# A minibinder for a MobA-like NTP transferase domain

The binder covers an exposed β-strand edge, and the helices beside it, on a MobA-like NTP transferase domain-containing protein from Gemmatimonadota. Nothing here is measured: the structures are predictions, and each sequence change is judged by a computed assessment of the interface.

Target sequence: MIAGIVLAGGRSRRMGRPKALLKVGEETFLERAVRTLSLGGCEDVVVVLNAEDPVFTEVAVSAGGRLTSGAGPGTEQIDSLRAGLRALPQEVEAAVVQPVDHPLVRSPTVTALIDAFKRRGAPIVRPVYEGQHGHPVLFSAAVFGELLHGDLPEGARSLVHRYRGEAEDVQVDDRGVLIDVDTPADLDKYLGALE

Starting 80-residue binder: QEEPRLLLVVLIRRRKDGVTSYQAEPTYELDGESFEARFRYDADLRLVDATADREGQEDFVEREARGPFFQLLIRLLARR

The binder's first strand pairs with the target's backbone from Glu43 to Ala51, while its second helix lies across the target's Leu30, Val34 and the stretch from Phe56 to Ala63. Each variant is made from, and compared with, the best design so far, called the parent. Substitutions always refer to the binder.

## Leu11→Arg and Leu76→Val

Is this variant predicted to be a stronger binder, a weaker binder, or unchanged?

Result: Much weaker. In the parent, Leu11 pairs with the backbone of target Val47, and helix residue Leu76 rests against target Leu30. The variant cannot be placed reliably, so its contacts are unknown. A charge near nonpolar surface or a shortened helix side chain could each be responsible.

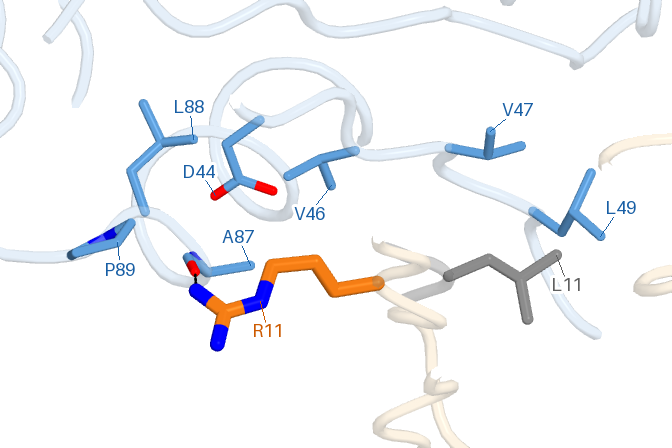
Leu11→Arg near target Val46, Val47 and Leu49, with the old side chain gray, the new one orange and target residues blue. Dashes in these pictures mark polar contacts in a single prediction; only those that persist from model to model count as bonds in the text.

## Arg80→Asn

Does this substitution strengthen predicted binding?

Result: No, it stays about the same. The terminal Arg80 only grazes target Glu27 and Arg35, and asparagine finds no lasting partner, so little seems at stake here. Binder Val9 also loses contact with target Phe56, at no evident cost.

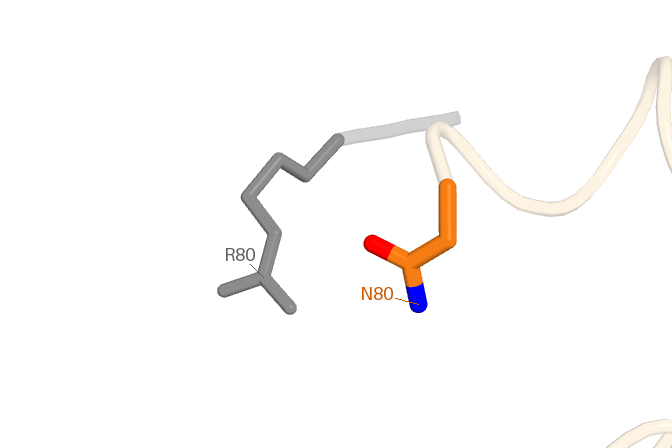
Arg80→Asn, with the old binder overlaid on the new pose and no target residue near enough to draw.

## Leu7→Phe and Leu77→Arg

Does predicted binding drop in this variant?

Result: Yes, it drops steeply. Phe7 keeps the backbone bond to target Ala51 but trades Gly70 for Pro73 and Thr75. On the helix, Arg77 still touches target Val47, leaves Val34 and hydrogen-bonds to the backbone of Val45. Binder Arg13 and Arg15 lose their strand pairing, despite new backbone bonds at Leu6. Arg77 may be competing for the strand edge, though neither substitution is tested alone.

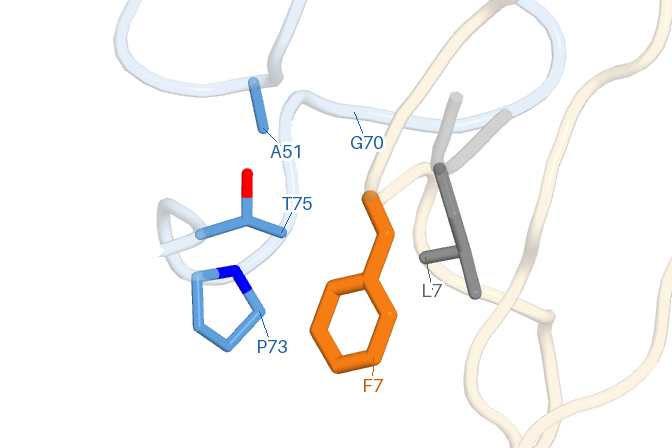
Leu7→Phe beside target Ala51, Gly70, Pro73 and Thr75.

## Leu6→Val and Val10→Lys

Is there any predicted binding benefit from this pair?

Result: None; it is a liability. At the start of the strand, Val6 retains target Phe56 but no longer reaches Leu67. Lys10, like valine, only skims target Val47, Val48, Ala83 and Ala87, which offer no partner for its charge. Either change could explain the loss.

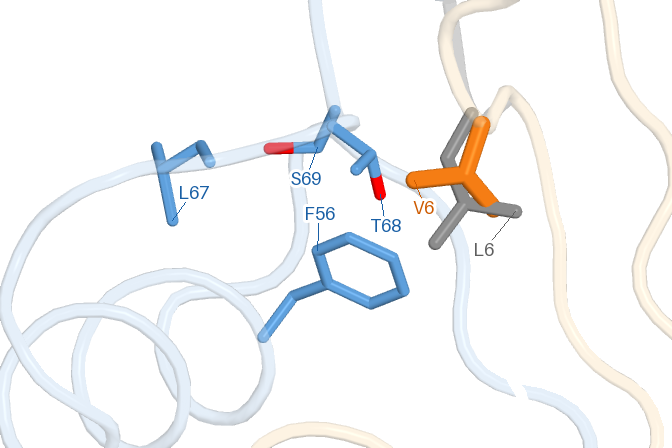
Leu6→Val beside target Phe56, Leu67, Thr68 and Ser69.

## Leu8→Met and Arg13→Glu

Would you expect these substitutions to help the binder engage the target?

Result: Yes, they are predicted to help, and this variant becomes the parent. On the strand, the longer, flexible Met8 keeps leucine's contacts with target Val48 and Ala83 and adds Asn50. Glu13 preserves the backbone pairing with Val45 and gains a hydrogen bond to Ser38. Binder Arg79 meanwhile gives up a bond to the backbone of target Glu26 and settles against Arg35. The credit belongs to the pair.

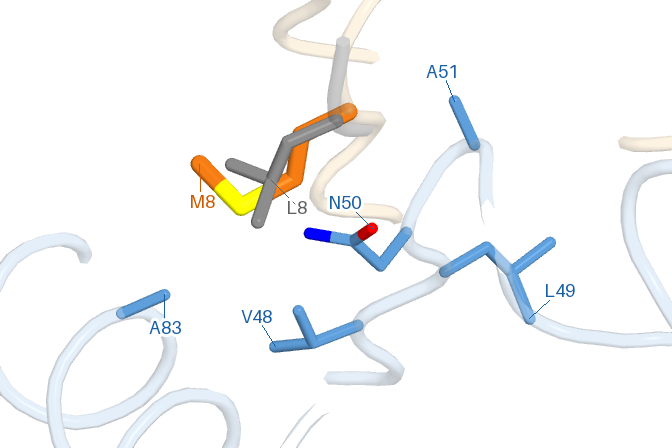
Leu8→Met among target Val48, Asn50 and Ala83.

## Leu6→Val and Leu76→Asp

Where does the prediction place this variant: stronger, weaker or unchanged?

Result: Far weaker. Val6 keeps target Phe56 and even adds backbone bonds to Thr68 and Gly70. Asp76, however, gives up leucine's fit against Leu30 and Glu31 and puts a negative charge near that glutamate. Repulsion and lost nonpolar contact are plausible causes, although Val6 may contribute.

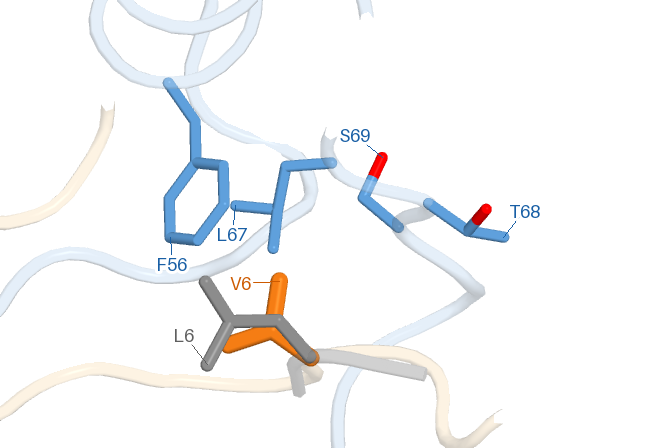
Leu6→Val with target Phe56, Leu67, Thr68 and Ser69.

## Leu11→Val

Does this substitution strengthen binding in the model?

Result: No, predicted binding gets much weaker. Val11 keeps the backbone bond to target Val47 but loses leucine's side-chain contact with it. The binder's helix changes too: Leu73 leaves target Val59, Leu76 leaves Glu31, and Leu77 moves from Val34 to Val47. Valine generally suits strands, but leucine's extra reach seems to fill space that keeps the helix seated.

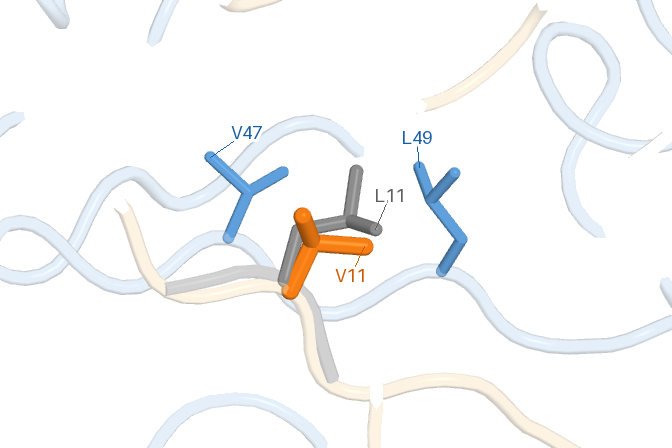
Leu11→Val beside target Val47 and Leu49.

## Leu6→Val and Arg14→Met

Does the computed binding fall with this pair?

Result: Yes, it falls. Val6 touches target Phe56 and Leu67. Farther along the strand, Met14 still lies against Asp44 but cannot form arginine's salt bridge, and binder Leu76 loses target Glu31. The missing charge pair is a reasonable suspect, but every variant carrying Val6 has fared worse, so the blame stays unassigned.

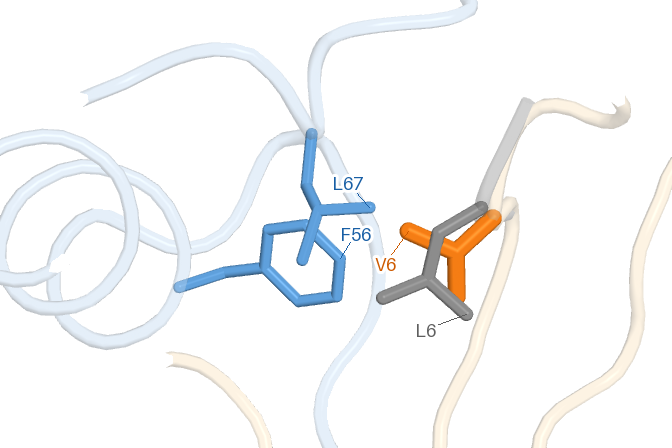
Leu6→Val next to target Phe56 and Leu67.

## Met8→Gln and Ile12→Arg

Do these substitutions bring any predicted benefit?

Result: None; they set the design back. Gln8 keeps target Val48 and hydrogen-bonds to Asn50 but loses Ala83. Arg12 retains isoleucine's contacts with Asp44 and Val46, adding a salt bridge to Asp44 and a bond to the backbone of Ala87. However, binder Arg14 no longer rests on Asp44, and the helix loses Glu31 and Val34. The new polar bonds apparently do not repay what is disturbed.

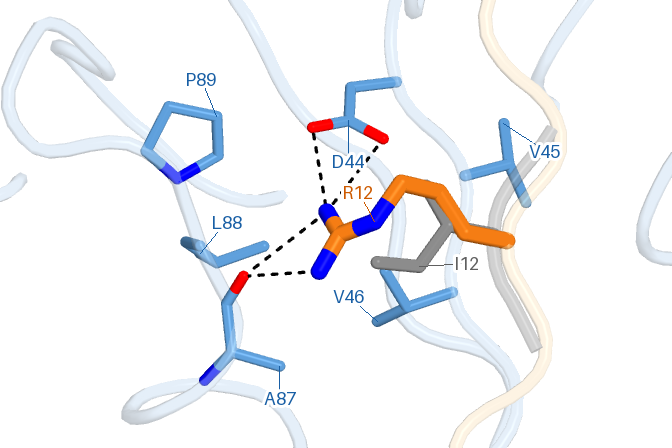
Ile12→Arg near target Asp44, Val46 and Ala87.

## Arg5→Glu

Should this charge reversal help the binder engage the target?

Result: No, predicted engagement seems unaffected. Arg5, at the start of the strand, has no consistent partner in the parent. Glu5 leans on target Thr68 without forming a charge pair, which suggests that charge matters little here.

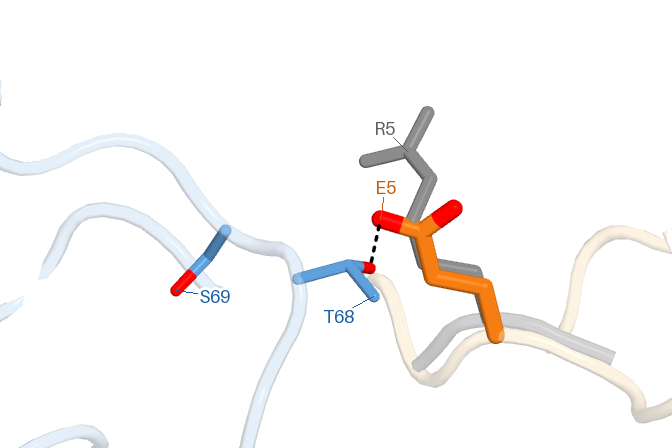
Arg5→Glu beside target Thr68 and Ser69.

## Arg79→Thr

Stronger, weaker or no change: which is predicted for this substitution?

Result: Weaker. In the binder's tail, Arg79 lies along both Glu31 and Arg35 of a target helix. The shorter Thr79 reaches only Glu31, and binder Leu76 loses its contact with that residue. A long side chain spanning both may steady the end of the binder's helix.

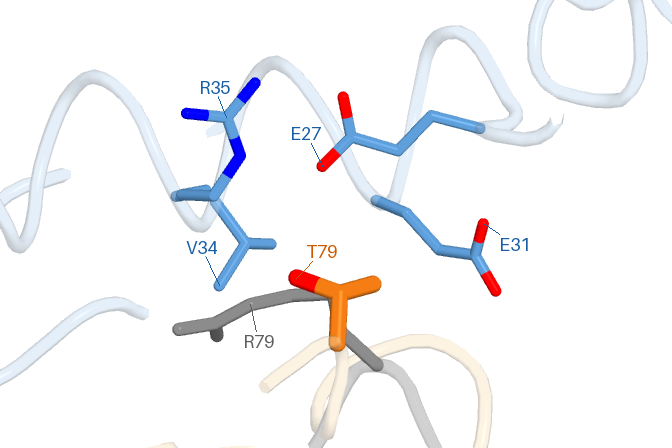
Arg79→Thr facing target Glu31, Val34 and Arg35.

## Leu76→Lys

Is binding predicted to strengthen with this substitution?

Result: No, it weakens. Leu76 nestles against target Leu30 and Glu31, whereas Lys76 loses Leu30 and only brushes Glu31. Despite the opposite charges, no salt bridge appears, so the site seems to prefer nonpolar contact.

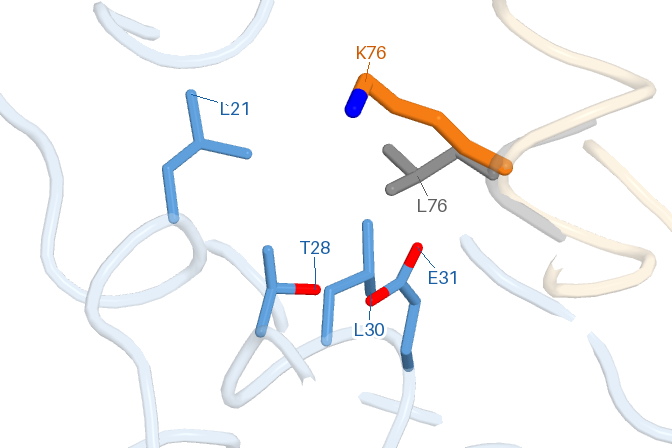
Leu76→Lys near target Leu21, Leu30 and Glu31.

## Leu6→Met and Leu72→Lys

Does modelled binding decline in this variant?

Result: No, it holds about steady. Met6 touches target Phe56 as leucine does. On the helix, Lys72 keeps Ser62 and Ala63 and adds Val59, probably using its hydrocarbon stem in place of leucine. Binder Met8 loses target Val48. The pair is tolerated, but the parent stays.

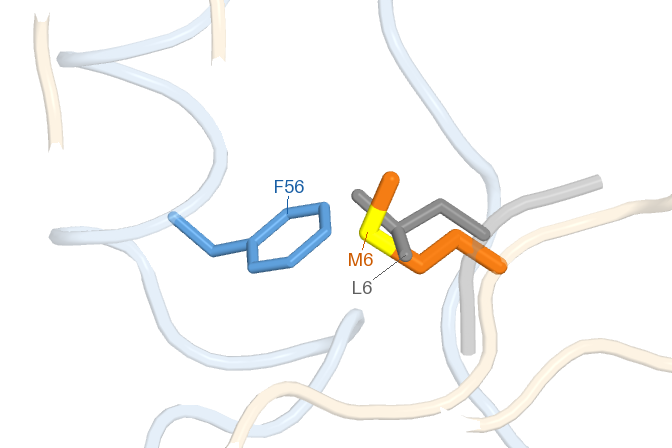
Leu6→Met against target Phe56.

## Leu76→Phe

Is any binding benefit predicted from this substitution?

Result: None; it is a handicap. Phe76 keeps leucine's contacts with target Leu30 and Glu31 and also reaches Leu21, so the contacts do not explain the decline. Together with the lysine result, this suggests that the site needs leucine's size and shape as well as its nonpolar character.

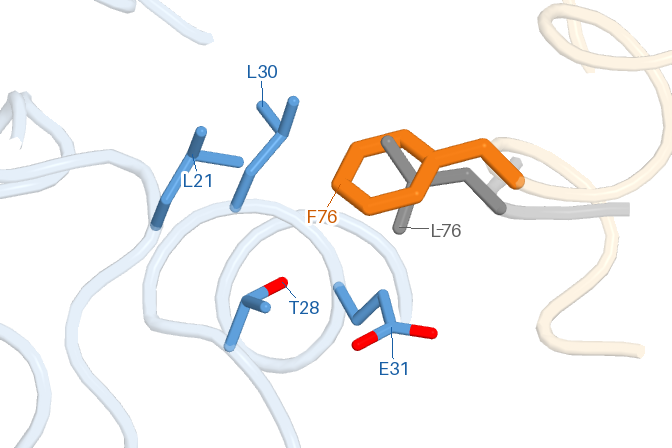
Leu76→Phe among target Leu21, Leu30 and Glu31.

## Lys16→Arg

Would you expect this substitution to aid engagement?

Result: Yes, the prediction improves, and this variant becomes the parent. Lys16, at the far end of the strand, has no stable contact with the target. Arg16 lies against target Met1 and forms a salt bridge with Asp44. The charge is unchanged, so the gain probably comes from arginine's reach and its flat guanidinium group, which pairs well with a carboxylate.

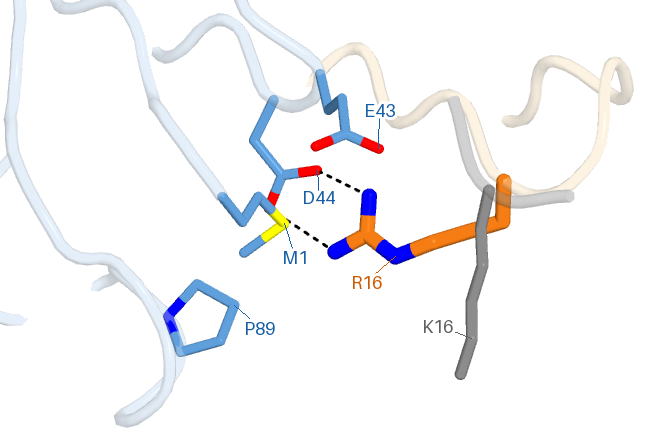
Lys16→Arg near target Met1, Glu43 and Asp44.

## Arg79→Tyr

Does this variant sort as stronger, weaker or unchanged in predicted binding?

Result: Weaker. Tyr79 keeps target Arg35 but loses Glu31, the reverse of threonine. Binder Leu76 also leaves Glu31, and Leu77 shifts from Val34 to Val47. New strand contacts at Leu7 and Val10 do not compensate. Arginine's advantage again seems to lie in spanning both target residues.

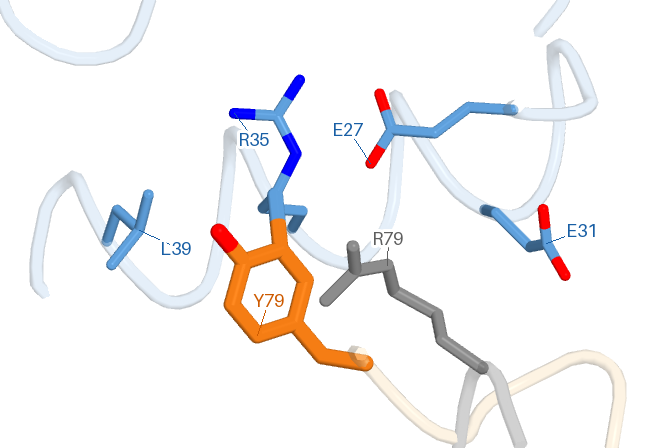
Arg79→Tyr facing target Glu27, Glu31 and Arg35.

## Leu73→Gly

Does this substitution make for stronger predicted binding?

Result: No, binding is expected to weaken. Leu73 presses on target Val59 from the helix, while glycine scarcely reaches it. Binder Val9, Leu76 and Leu77 lose target Phe56, Glu31 and Val34, respectively. Removing the side chain probably leaves a gap, and glycine may also loosen the helix.

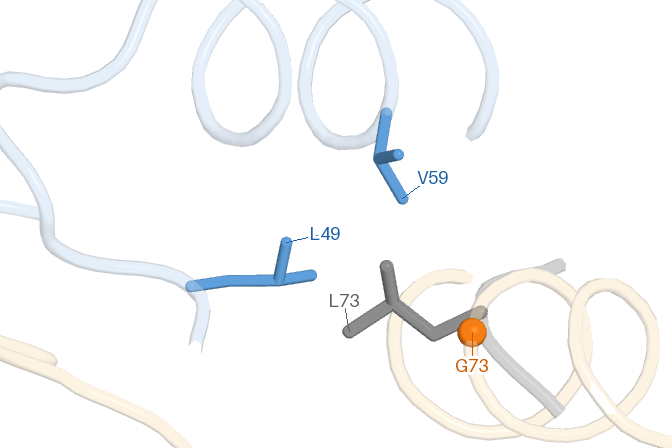
Leu73→Gly near target Leu49 and Val59.

## The resulting design

The best design carries Leu8→Met, Arg13→Glu and Lys16→Arg. It is predicted to bind better than the starting design, with a confidently modelled interface. In this model, binder Arg15 takes over from Glu13 in hydrogen-bonding to target Ser38.

Final sequence: QEEPRLLMVVLIERRRDGVTSYQAEPTYELDGESFEARFRYDADLRLVDATADREGQEDFVEREARGPFFQLLIRLLARR

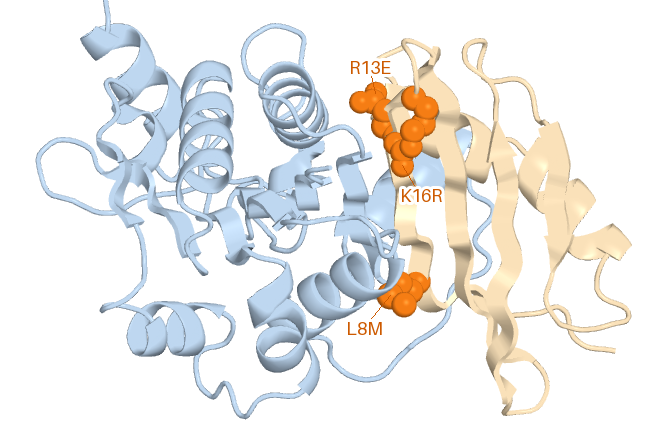
The final complex, with the target pale blue, the binder pale orange and side chains that differ from the start shown as orange spheres.

## What this target wants from a binder

The predictions favor unbroken strand pairing, with binder positions 7, 9, 11, 13 and 15 bonded to the backbone of target Ala51, Leu49, Val47, Val45 and Glu43. Along that strand they favor leucine at 11, leucine or methionine at 6 against Phe56, and methionine at 8 together with glutamate at 13. Arginines at 14 and 16 suit the target's Asp44, though only position 16 is tested alone.

On the helix, they favor leucine at 73 against target Val59 and at 76 against Leu30, followed by arginine at 79 across Glu31 and Arg35. Phe69 and Leu77 complete this nonpolar face, although the first is never varied and the second only in a pair. Positions 5 and 80 accept the replacements tried, as does 72 alongside Met6.

The predictions argue against shortening the side chains at 11 or 73, putting a charge or a ring at 76, and using threonine or tyrosine at 79. Variants with valine at 6 or a new positive charge at 10, 11, 12 or 77 also fare worse, though always with a second substitution present. Extra contacts alone do not reliably improve the prediction; the favored designs keep the strand paired and the helix seated.